The target is a HicB-like antitoxin of toxin-antitoxin system domain-containing protein.

Target sequence: MAKYTIILEPNDPQEGYTIRVPALPGCVTYGRTKKEALARAKEAIEGFIEGLEKAGEPVPEEITPVEMDTVTV

Starting antibody Fv, numbered sequentially along each chain: VH: EVQLLESGGGLVQPGGSLRLSCAASGFTSSPSLLTWVRQAPGKGLEWVSSIDTLDDDTYYADSVKGRFTISRDNSKNTLYLQMNSLRAEDTAVYYCAKSGGGGGPFIGFGLWGRGTLVTVSS VL: DIQMTQSPSSLSASVGDRVTITCRASQSIYGALNWYQQKPGKAPKLLIYAANRLQSGVPSRFSGSGSGTDFTLTISSLQPEDFATYYCQQYDSPLLTFGQGTKLEIK

A model of the two together, with the target as the first chain:
């Protein structure tokens, strides 16, 4: 029952979000709303992990919390 | 195993219209991206349009936006591309493709049709 | 739009050679990159997804590497059936884009 951080990036000017999973590079999906993004991210993450397991590869985990910060330039 | 087959290609004059179909031998209920990719003679691959099977969100390349419409009929396992206001530069083999399989439902187009030729010429 | 640039545009090589093809994205795409192989008159075939993961049924002589903006497809020992055109494709945006292709020819 692992947790994975997702990043939702608005598709402005189009509606919706592109969703990335930092711990799973290349695991990307799309959602119209934040609620849909969570459901789609779950399905995408589960499929990605299944592919890793079937290939006999280690499944990355978020052991260290992902941090978000800002810098003024 | 799922197979894709395109149809509806042909010769059409500039400004004309054409509808392409892509029949599948069994779409799954899993979310996926259904896609049209084209290839002009002697040229590379160009993404045209996609539809997300979960909510029917559609996406278009700038070169076709406003002229082409992607749609699907889930009851018939068929993907469509309605092409209006056709131009010479739309001449290409049009492939349909489906994402899914390895790595999740939205990653990589592992399933492709054989393509259908559209020629736009006076 | 995210532009994808492949290098070289064409390449001649012999059976048994190690071949490297590169793909550069105009902005970071993390690892959201696929590689395809296409032979004349045929549909593309997915080789690599998520930058470095081998698609089922693809020979292990194919490998992918890279992240961010710079990606590489490697064929460790070229076989006669590997002469084809290779395309990279990003999916970090729902507005998908392909590289212009790399044609691999027999020397």
């Amino acid at each position: 029952m692992a947790k994975y951080t997702i990043i939702l990036e608005p598709n402005d000017p189009q509606e919706g979000y592109t969703i990335r999973v930092p711990a799973l590079p290349g695991c990307v999906t799309y959602g119209r709303t934040k609620k849909e993004a969570l459901a789609r991210a779950k399905e995408a993450i589960e499929g990605f992990i299944e592919g890793l397991e079937k290939a006999g590869e280690p499944v990355p985990e978020e052991i260290t919390p992902v941090e978000m910060d800002t810098v003024t330039v | 195993e799922v197979q894709l087959l395109e149809s509806g290609g042909g010769l059409v004059q500039p400004g004309g219209s054409l509808r392409l179909s892509c029949a599948a031998s069994g779409f799954t209920s899993s979310p996926s991206l259904l896609t049209w990719v084209r290839q002009a003679p002697g040229k590379g691959l160009e993404w045209v349009s996609s539809i997300d099977t979960l909510d029917d969100d559609t996406y278009y390349a700038d070169s076709v936006k406003g002229r082409f419409t992607i749609s699907r009929d889930n009851s018939k396992n068929t993907l469509y591309l309605q092409m209006n206001s056709l131009r010479a530069e739309d001449t290409a083999v049009y492939y349909c493709a489906k994402s899914g399989g390895g790595g999740g439902p939205f990653i990589g187009f592992g399933l492709w049709g054989r393509g259908t030729l559209v020629t736009v010429s006076s | 739009d995210i532009q994808m640039t492949q290098s070289p545009s064409s390449l001649s090589a012999s059976v048994g050679d190690r071949v490297t093809i590169t793909c550069r994205a105009s902005q970071s795409i993390y690892g959201a990159l696929n590689w395809y192989q296409q032979k004349p008159g045929k549909a593309p075939k997915l080789l690599i997804y998520a930058a470095n993961r081998l698609q089922s049924g693809v020979p292990s002589r194919f490998s992918g590497s890279g992240s961010g903006t710079d990606f590489t497809l490697t064929i460790s020992s070229l076989q006669p059936e590997d002469f084809a055109t290779y395309y990279c494709q990003q999916y970090d945006s729902p507005l998908l884009t392909f590289g212009q292709g790399t044609k691999l020819e027999i020397k």

All structures and all changes in binding described here are computational predictions, and none has been confirmed by measurement.

Round 1 changes heavy-chain Pro105 to Val and light-chain Ala50 to Asp. The variant ranks lower than the starting design, which remains the reference, the best design so far. Pro105 in CDR-H3 originally rests against target Ala44, and Ala50 in CDR-L2 against target Gly26 and Phe48. The variant cannot be placed reliably, but burying a charge beside that phenyl ring is a plausible cost.

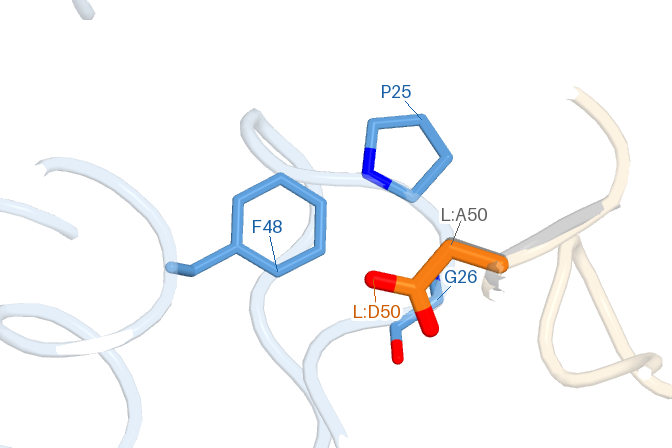
Light-chain Ala50 to Asp, overlaid on the reference pose near target Pro25, Gly26 and Phe48, with the old side chain gray, the new one orange and target residues blue. Throughout, dashed lines are the polar contacts of just the one model drawn; some don't hold up in repeat predictions, and the text doesn't count them.

Round 2 changes light-chain Tyr30 to Glu, Ala50 to His and Arg53 to Val, and is predicted to weaken binding. In the reference, light-chain Tyr30 lies against target Arg20, while Arg53 touches target Phe48 and Leu52, hydrogen-bonds to the Gly51 backbone and pairs with Glu57. The new pose is uncertain, but a valine side chain can supply neither polar interaction.

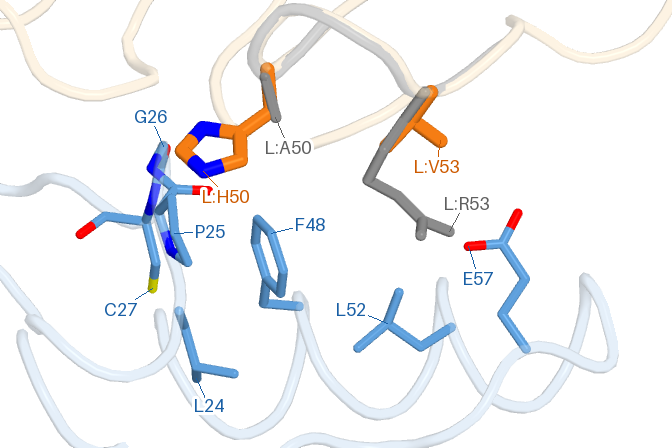
Light-chain Arg53 to Val and Ala50 to His, overlaid on the reference pose near target Gly26, Phe48, Leu52 and Glu57.

Round 3 takes heavy-chain Pro31 to Lys, Gly103 to Gln and Pro105 to Asn, a combination expected to hurt. The prolines originally contact target Glu43 and Ala44, respectively, and Gly103 skims the same helix. Replacing proline and glycine may alter loop shape, though no dependable model shows this.

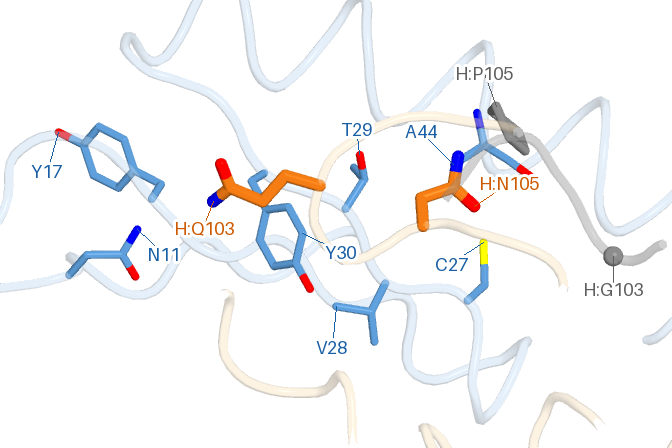
Heavy-chain Pro105 to Asn and Gly103 to Gln, overlaid on the reference pose near target Val28, Thr29 and Ala44.

In round 4, heavy-chain Ile107 to Gly accompanies light-chain Asn52 to Lys and Pro94 to Val. The design ranks lower. Glycine removes the side chain that meets target Phe48, and valine replaces a ring lying against target Tyr30; Asn52 has no stable contact to lose. Poorer hydrophobic packing is a reasonable guess, but the new geometry is unresolved.

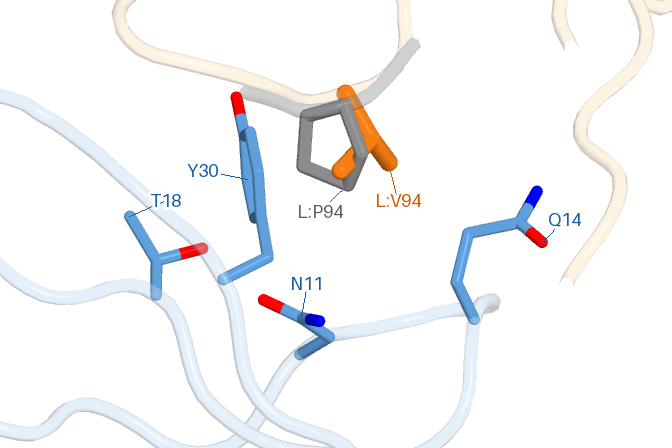
Light-chain Pro94 to Val near target Asn11, Gln14, Thr18 and Tyr30.

Round 5 changes light-chain Ala50 to Tyr, Arg53 to Ile and Pro94 to Phe. It is predicted to be damaging and yields no trustworthy pose. Isoleucine cannot keep the salt bridge to target Glu57, and the new rings may crowd target Gly26, Phe48 and Tyr30.

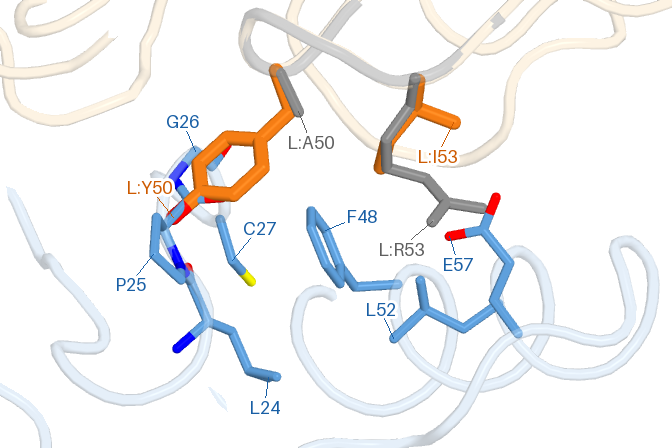
Light-chain Arg53 to Ile and Ala50 to Tyr, overlaid on the reference pose near target Gly26, Phe48, Leu52 and Glu57.

Round 6 changes heavy-chain Asp57 to Tyr, Pro105 to Met and Phe106 to Glu. It ranks far higher and becomes the reference. In CDR-H2, position 57 trades a salt bridge with target Arg32 for packing against Arg32 and Glu15. Heavy-chain Asp52 now pairs with that arginine, heavy-chain Tyr59 hydrogen-bonds to it, and light-chain Pro94 reaches target Asn11. Met105 and Glu106 only graze the target around Val28, replacing firmer contacts with Ala44 and Thr29. Surrounding the arginine with aromatic and acidic groups may explain the gain, although no substitution is tested alone.

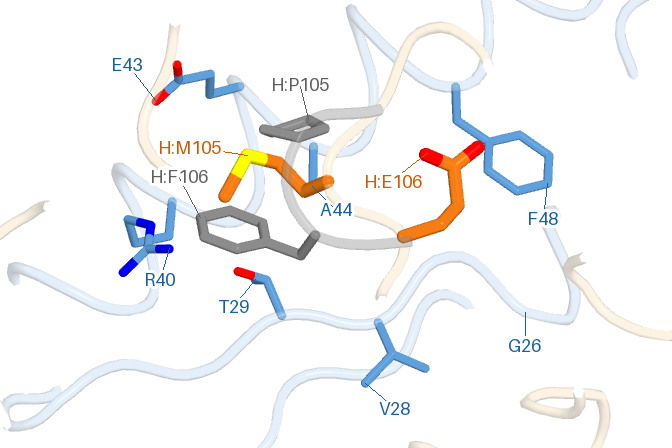
Heavy-chain Phe106 to Glu and Pro105 to Met near target Val28, Thr29, Arg40 and Ala44.

Round 7 takes heavy-chain Leu33 to Ile and Asp52 to Glu, and is predicted to weaken binding greatly. Leu33 only brushes target Tyr30, whereas Asp52 bridges target Arg32 and Arg40. Glutamate keeps the charge but is longer, so spacing may matter here; without a reliable pose, this remains an inference.

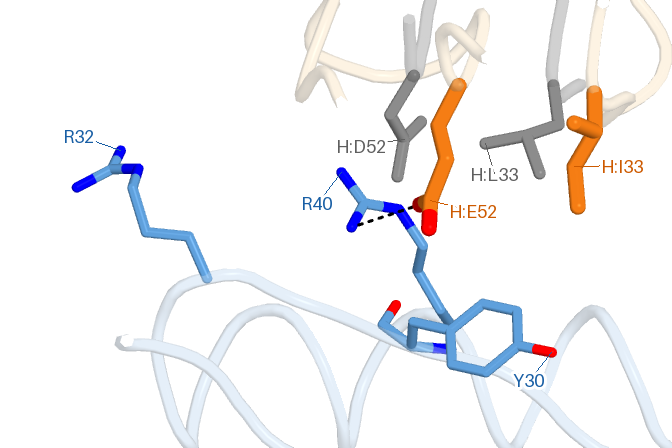
Heavy-chain Asp52 to Glu and Leu33 to Ile near target Tyr30, Arg32 and Arg40.

Round 8 pairs heavy-chain Ser30 to Leu with light-chain Tyr91 to Arg, and ranks far lower. Ser30 has no lasting contact. Tyr91 in CDR-L3, however, covers target Gly26 and Val28, hydrogen-bonds to the Gly26 backbone and uses its own backbone to bond with target Tyr30. The variant's placement is uncertain, but a flexible cation probably substitutes poorly for that ring.

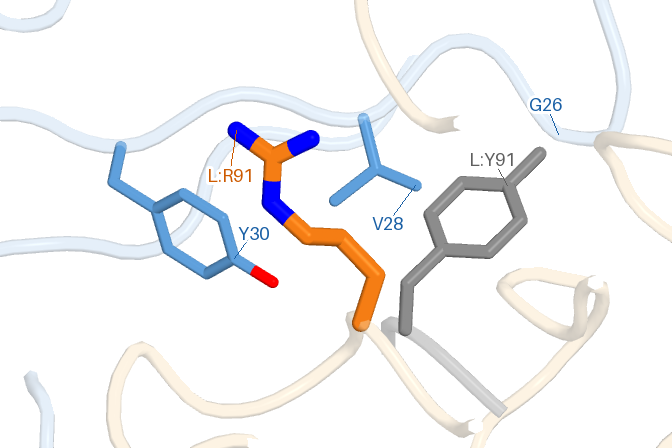
Light-chain Tyr91 to Arg near target Gly26, Val28 and Tyr30.

Round 9 changes heavy-chain Ser99 to Asp and Gly110 to Asp. The pair is predicted to be advantageous and enters the reference. Neither CDR-H3 position contacts the target steadily, before or after. Elsewhere, heavy-chain Met105 gains a backbone-to-backbone hydrogen bond with target Val28 and packing against Tyr30, and heavy-chain Tyr59 meets target Gln14, while light-chain Arg53 loses its bond to target Gly51. The aspartates may act indirectly by reshaping the loop.

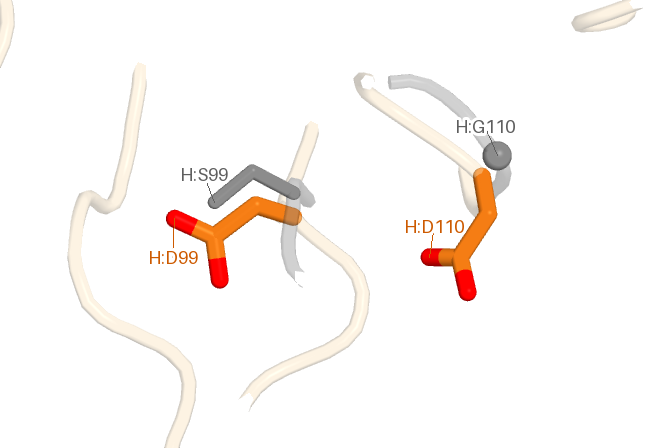
Heavy-chain Ser99 to Asp and Gly110 to Asp, with no target residue close enough to draw.

Round 10 combines heavy-chain Gly104 to Asn with light-chain Ala32 to Ile, and is expected to hurt considerably. Both small residues lightly touch the target around Val28. Larger ones may not fit, though the variant cannot be modelled with confidence.

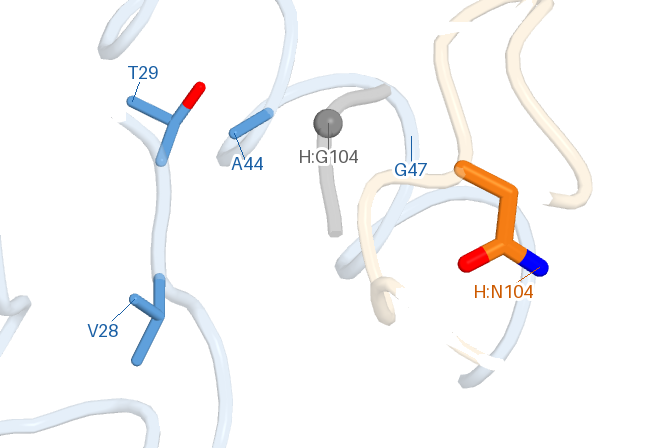
Heavy-chain Gly104 to Asn, overlaid on the reference pose near target Val28, Thr29, Ala44 and Gly47.

Round 11 changes heavy-chain Leu54 to Tyr and Gly102 to Leu. The pair is predicted to be tolerated, ranking about level, and is not kept. Tyr54 meets target Glu36 and Arg40 just as leucine does, and Leu102 makes only glancing contact with target Glu43 and Ala44. The contacts gained in round 9 disappear, so contacts alone do not explain the tie.

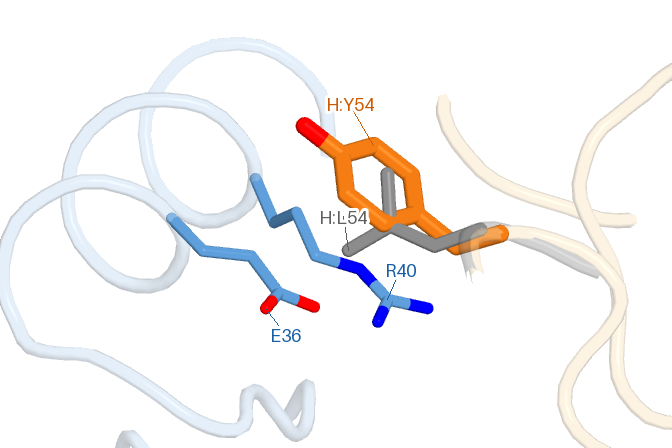
Heavy-chain Leu54 to Tyr near target Glu36 and Arg40.

Round 12 takes heavy-chain Gly101 to Pro, Met105 to Phe and Glu106 to Phe. Predicted binding is about unchanged, and the reference stands. Pro101 makes no steady contact, while the other two positions swap roles: Phe105 takes over the packing of Glu106 against target Ala44 and Phe48, and Phe106 inherits the backbone bond to target Val28. The loop seems able to satisfy this surface in more than one way.

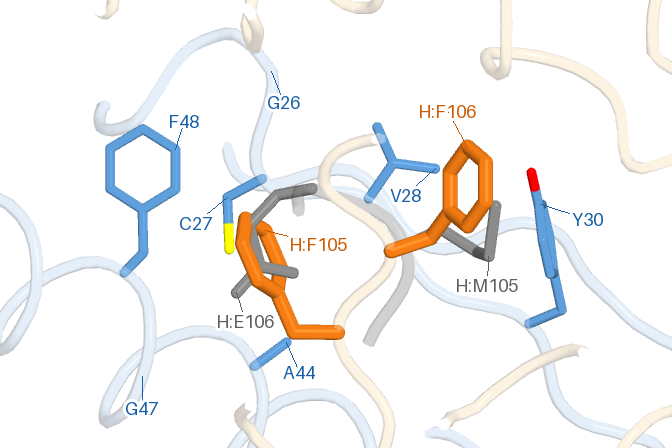
Heavy-chain Met105 to Phe and Glu106 to Phe near target Cys27, Val28, Ala44 and Phe48.

Round 13 joins heavy-chain Leu54 to Trp with light-chain Ser93 to Gln. This is predicted to strengthen binding, and both are carried forward. Trp54 retains contact with target Glu36 and Arg40 and extends to Ala39. Gln93 lightly touches a wider patch, including target Glu9, Thr18 and Arg20, and neighbouring light-chain Asp92 gains a backbone hydrogen bond to target Thr18. Broader coverage at either site could outweigh the lost contact between heavy-chain Tyr59 and target Gln14.

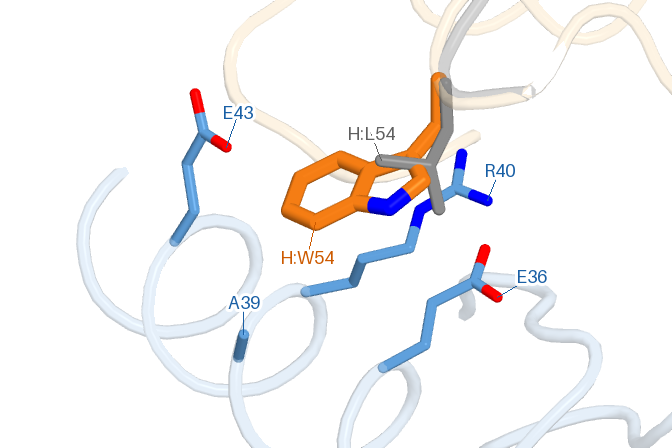
Heavy-chain Leu54 to Trp near target Glu36, Ala39, Arg40 and Glu43.

In round 14, heavy-chain Asp52 to Gly and light-chain Tyr91 to Leu together rank far lower. Glycine gives up the salt bridges to target Arg32 and Arg40, and heavy-chain Asp55 and Tyr59 lose their salt bridge and hydrogen bond to Arg32. Leu91 keeps the backbone bond to target Tyr30 but loses the contacts with Gly26 and Val28. New hydrogen bonds from heavy-chain Trp54 and Asp55 to the target backbone apparently do not compensate.

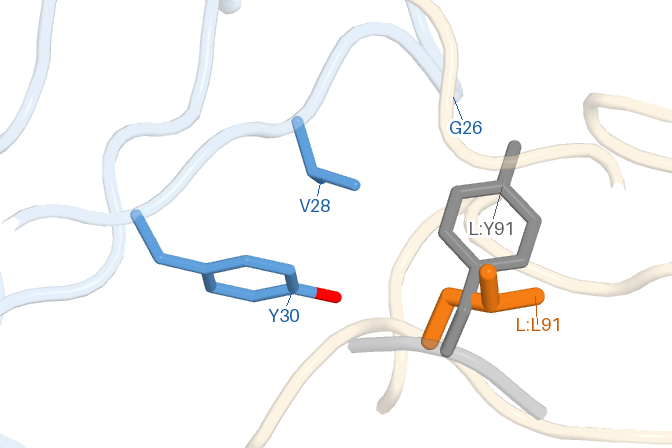
Light-chain Tyr91 to Leu near target Gly26, Val28 and Tyr30.

Round 15 changes heavy-chain Tyr57 to Thr, along with light-chain Gln93 to Thr and Pro94 to Val. It is predicted to be very damaging. Thr57 loses target Glu15 and scarcely reaches Arg32, which also parts from heavy-chain Asp52 and Tyr59. Thr93 has no stable contact, and Val94 keeps target Tyr30 but loses Asn11 and Gln14. These branched side chains seem to cover too little surface.

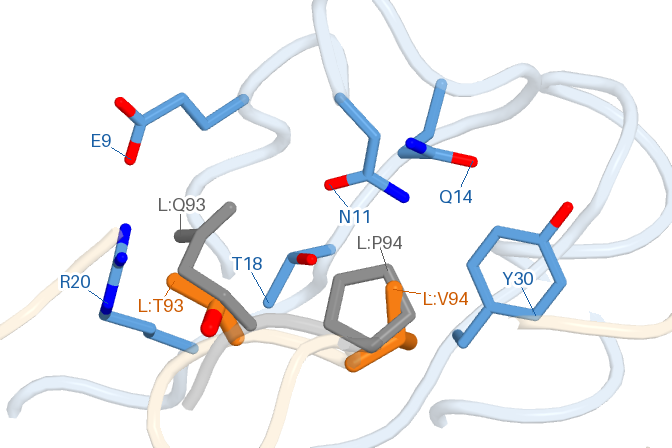
Light-chain Pro94 to Val and Gln93 to Thr near target Asn11, Gln14, Thr18 and Tyr30.

Round 16 changes heavy-chain Trp54 to Leu and Met105 to Phe, and ranks lower. Leu54 no longer reaches target Ala39. Phe105 settles against target Ala44, giving up the Val28 backbone bond and the packing with Thr29 and Tyr30. Phe105 is tolerated in round 12, where its neighbour takes over that bond, so the cost may lie in the unreplaced bond, the missing tryptophan, or both.

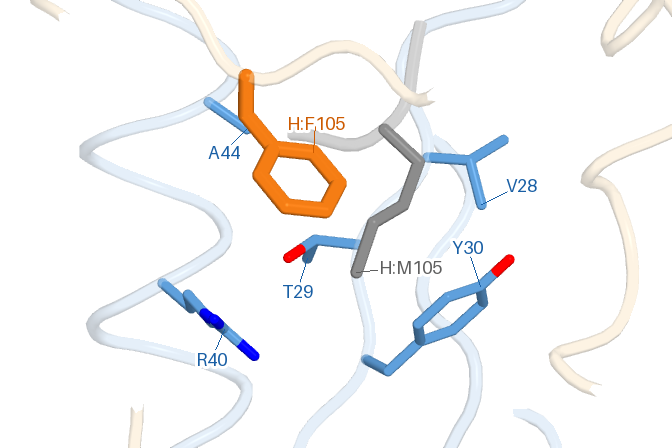
Heavy-chain Met105 to Phe near target Val28, Thr29, Tyr30 and Ala44, with the old binder overlaid on the new pose.

Round 17 takes heavy-chain Trp54 to Leu, Asp55 to Ser and Glu106 to Trp. Binding is predicted to weaken sharply. Trp106 spreads from target Phe48 onto Val28 and Ala44, but Leu54 loses target Ala39, and target Arg32 loses its polar links to heavy-chain positions 52, 55 and 59. Extra hydrophobic contact appears insufficient to offset these losses.

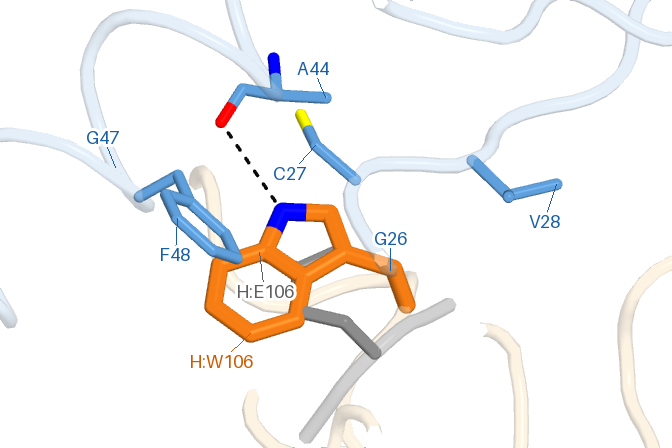
Heavy-chain Glu106 to Trp near target Val28, Ala44 and Phe48.

Round 18 pairs heavy-chain Tyr57 to Glu with light-chain Arg53 to Lys, and ranks far lower. The new glutamate forms a salt bridge with target Arg32, but heavy-chain Asp52 and Asp55 lose theirs, and the tyrosine's packing and hydrogen bond with target Glu15 vanish. The acids may be competing for one partner. Lys53 keeps target Leu52 and Glu57 but lacks the bond to the Gly51 backbone, which Arg53 makes again in the current reference.

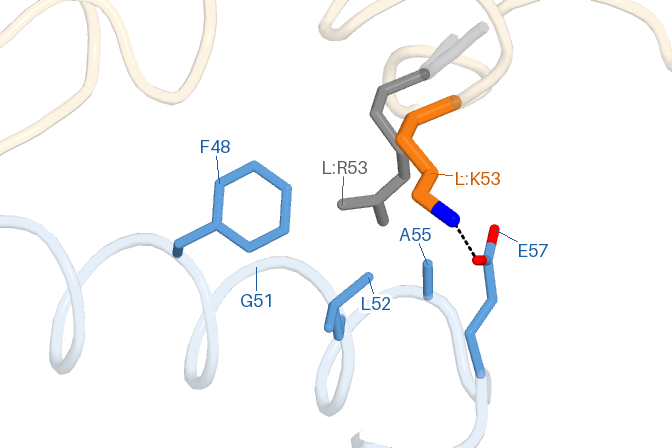
Light-chain Arg53 to Lys near target Gly51, Leu52 and Glu57.

The best design overall comes from round 13 and ranks far higher than the start, with a confidently predicted interface. It carries heavy-chain Leu54 to Trp, Asp57 to Tyr, Ser99 to Asp, Pro105 to Met, Phe106 to Glu and Gly110 to Asp, plus light-chain Ser93 to Gln.

Final sequence: VH: EVQLLESGGGLVQPGGSLRLSCAASGFTSSPSLLTWVRQAPGKGLEWVSSIDTWDDYTYYADSVKGRFTISRDNSKNTLYLQMNSLRAEDTAVYYCAKDGGGGGMEIGFDLWGRGTLVTVSS VL: DIQMTQSPSSLSASVGDRVTITCRASQSIYGALNWYQQKPGKAPKLLIYAANRLQSGVPSRFSGSGSGTDFTLTISSLQPEDFATYYCQQYDQPLLTFGQGTKLEIK

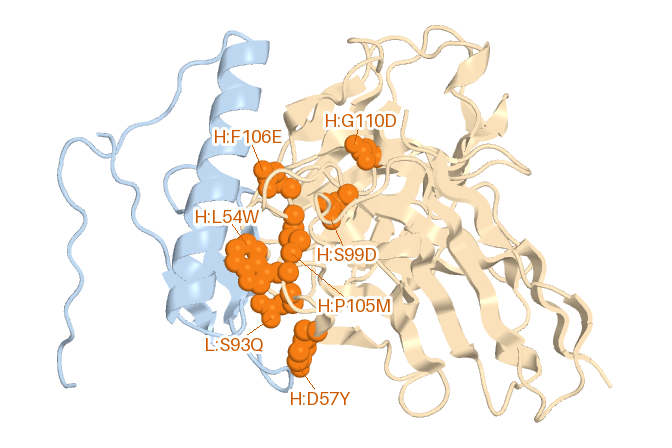
The whole final complex, with the target pale blue, the binder pale orange and side chains that differ from the start as orange spheres.

Because substitutions always come in groups, the lessons for single positions are inferences. The predictions chiefly favor a mixed acidic and aromatic site around target Arg32: aspartates at heavy-chain 52 and 55, with tyrosines at 57 and 59. They also favor tryptophan at heavy-chain 54, against the target helix from Glu36 to Arg40. In CDR-H3, a backbone bond to target Val28 is a recurring feature that different side chains can support, and the aspartate pair at heavy-chain 99 and 110 is expected to help indirectly.

On the light chain, the predictions favor Tyr91 against target Gly26 and Val28, Pro94 against target Asn11, Gln14 and Tyr30, and Arg53 reaching target Gly51 and Glu57. They disfavor added bulk at light-chain 32 and 50 or heavy-chain 104, a longer or missing acid at heavy-chain 52, and combinations that dismantle the network around target Arg32, even when these add packing elsewhere.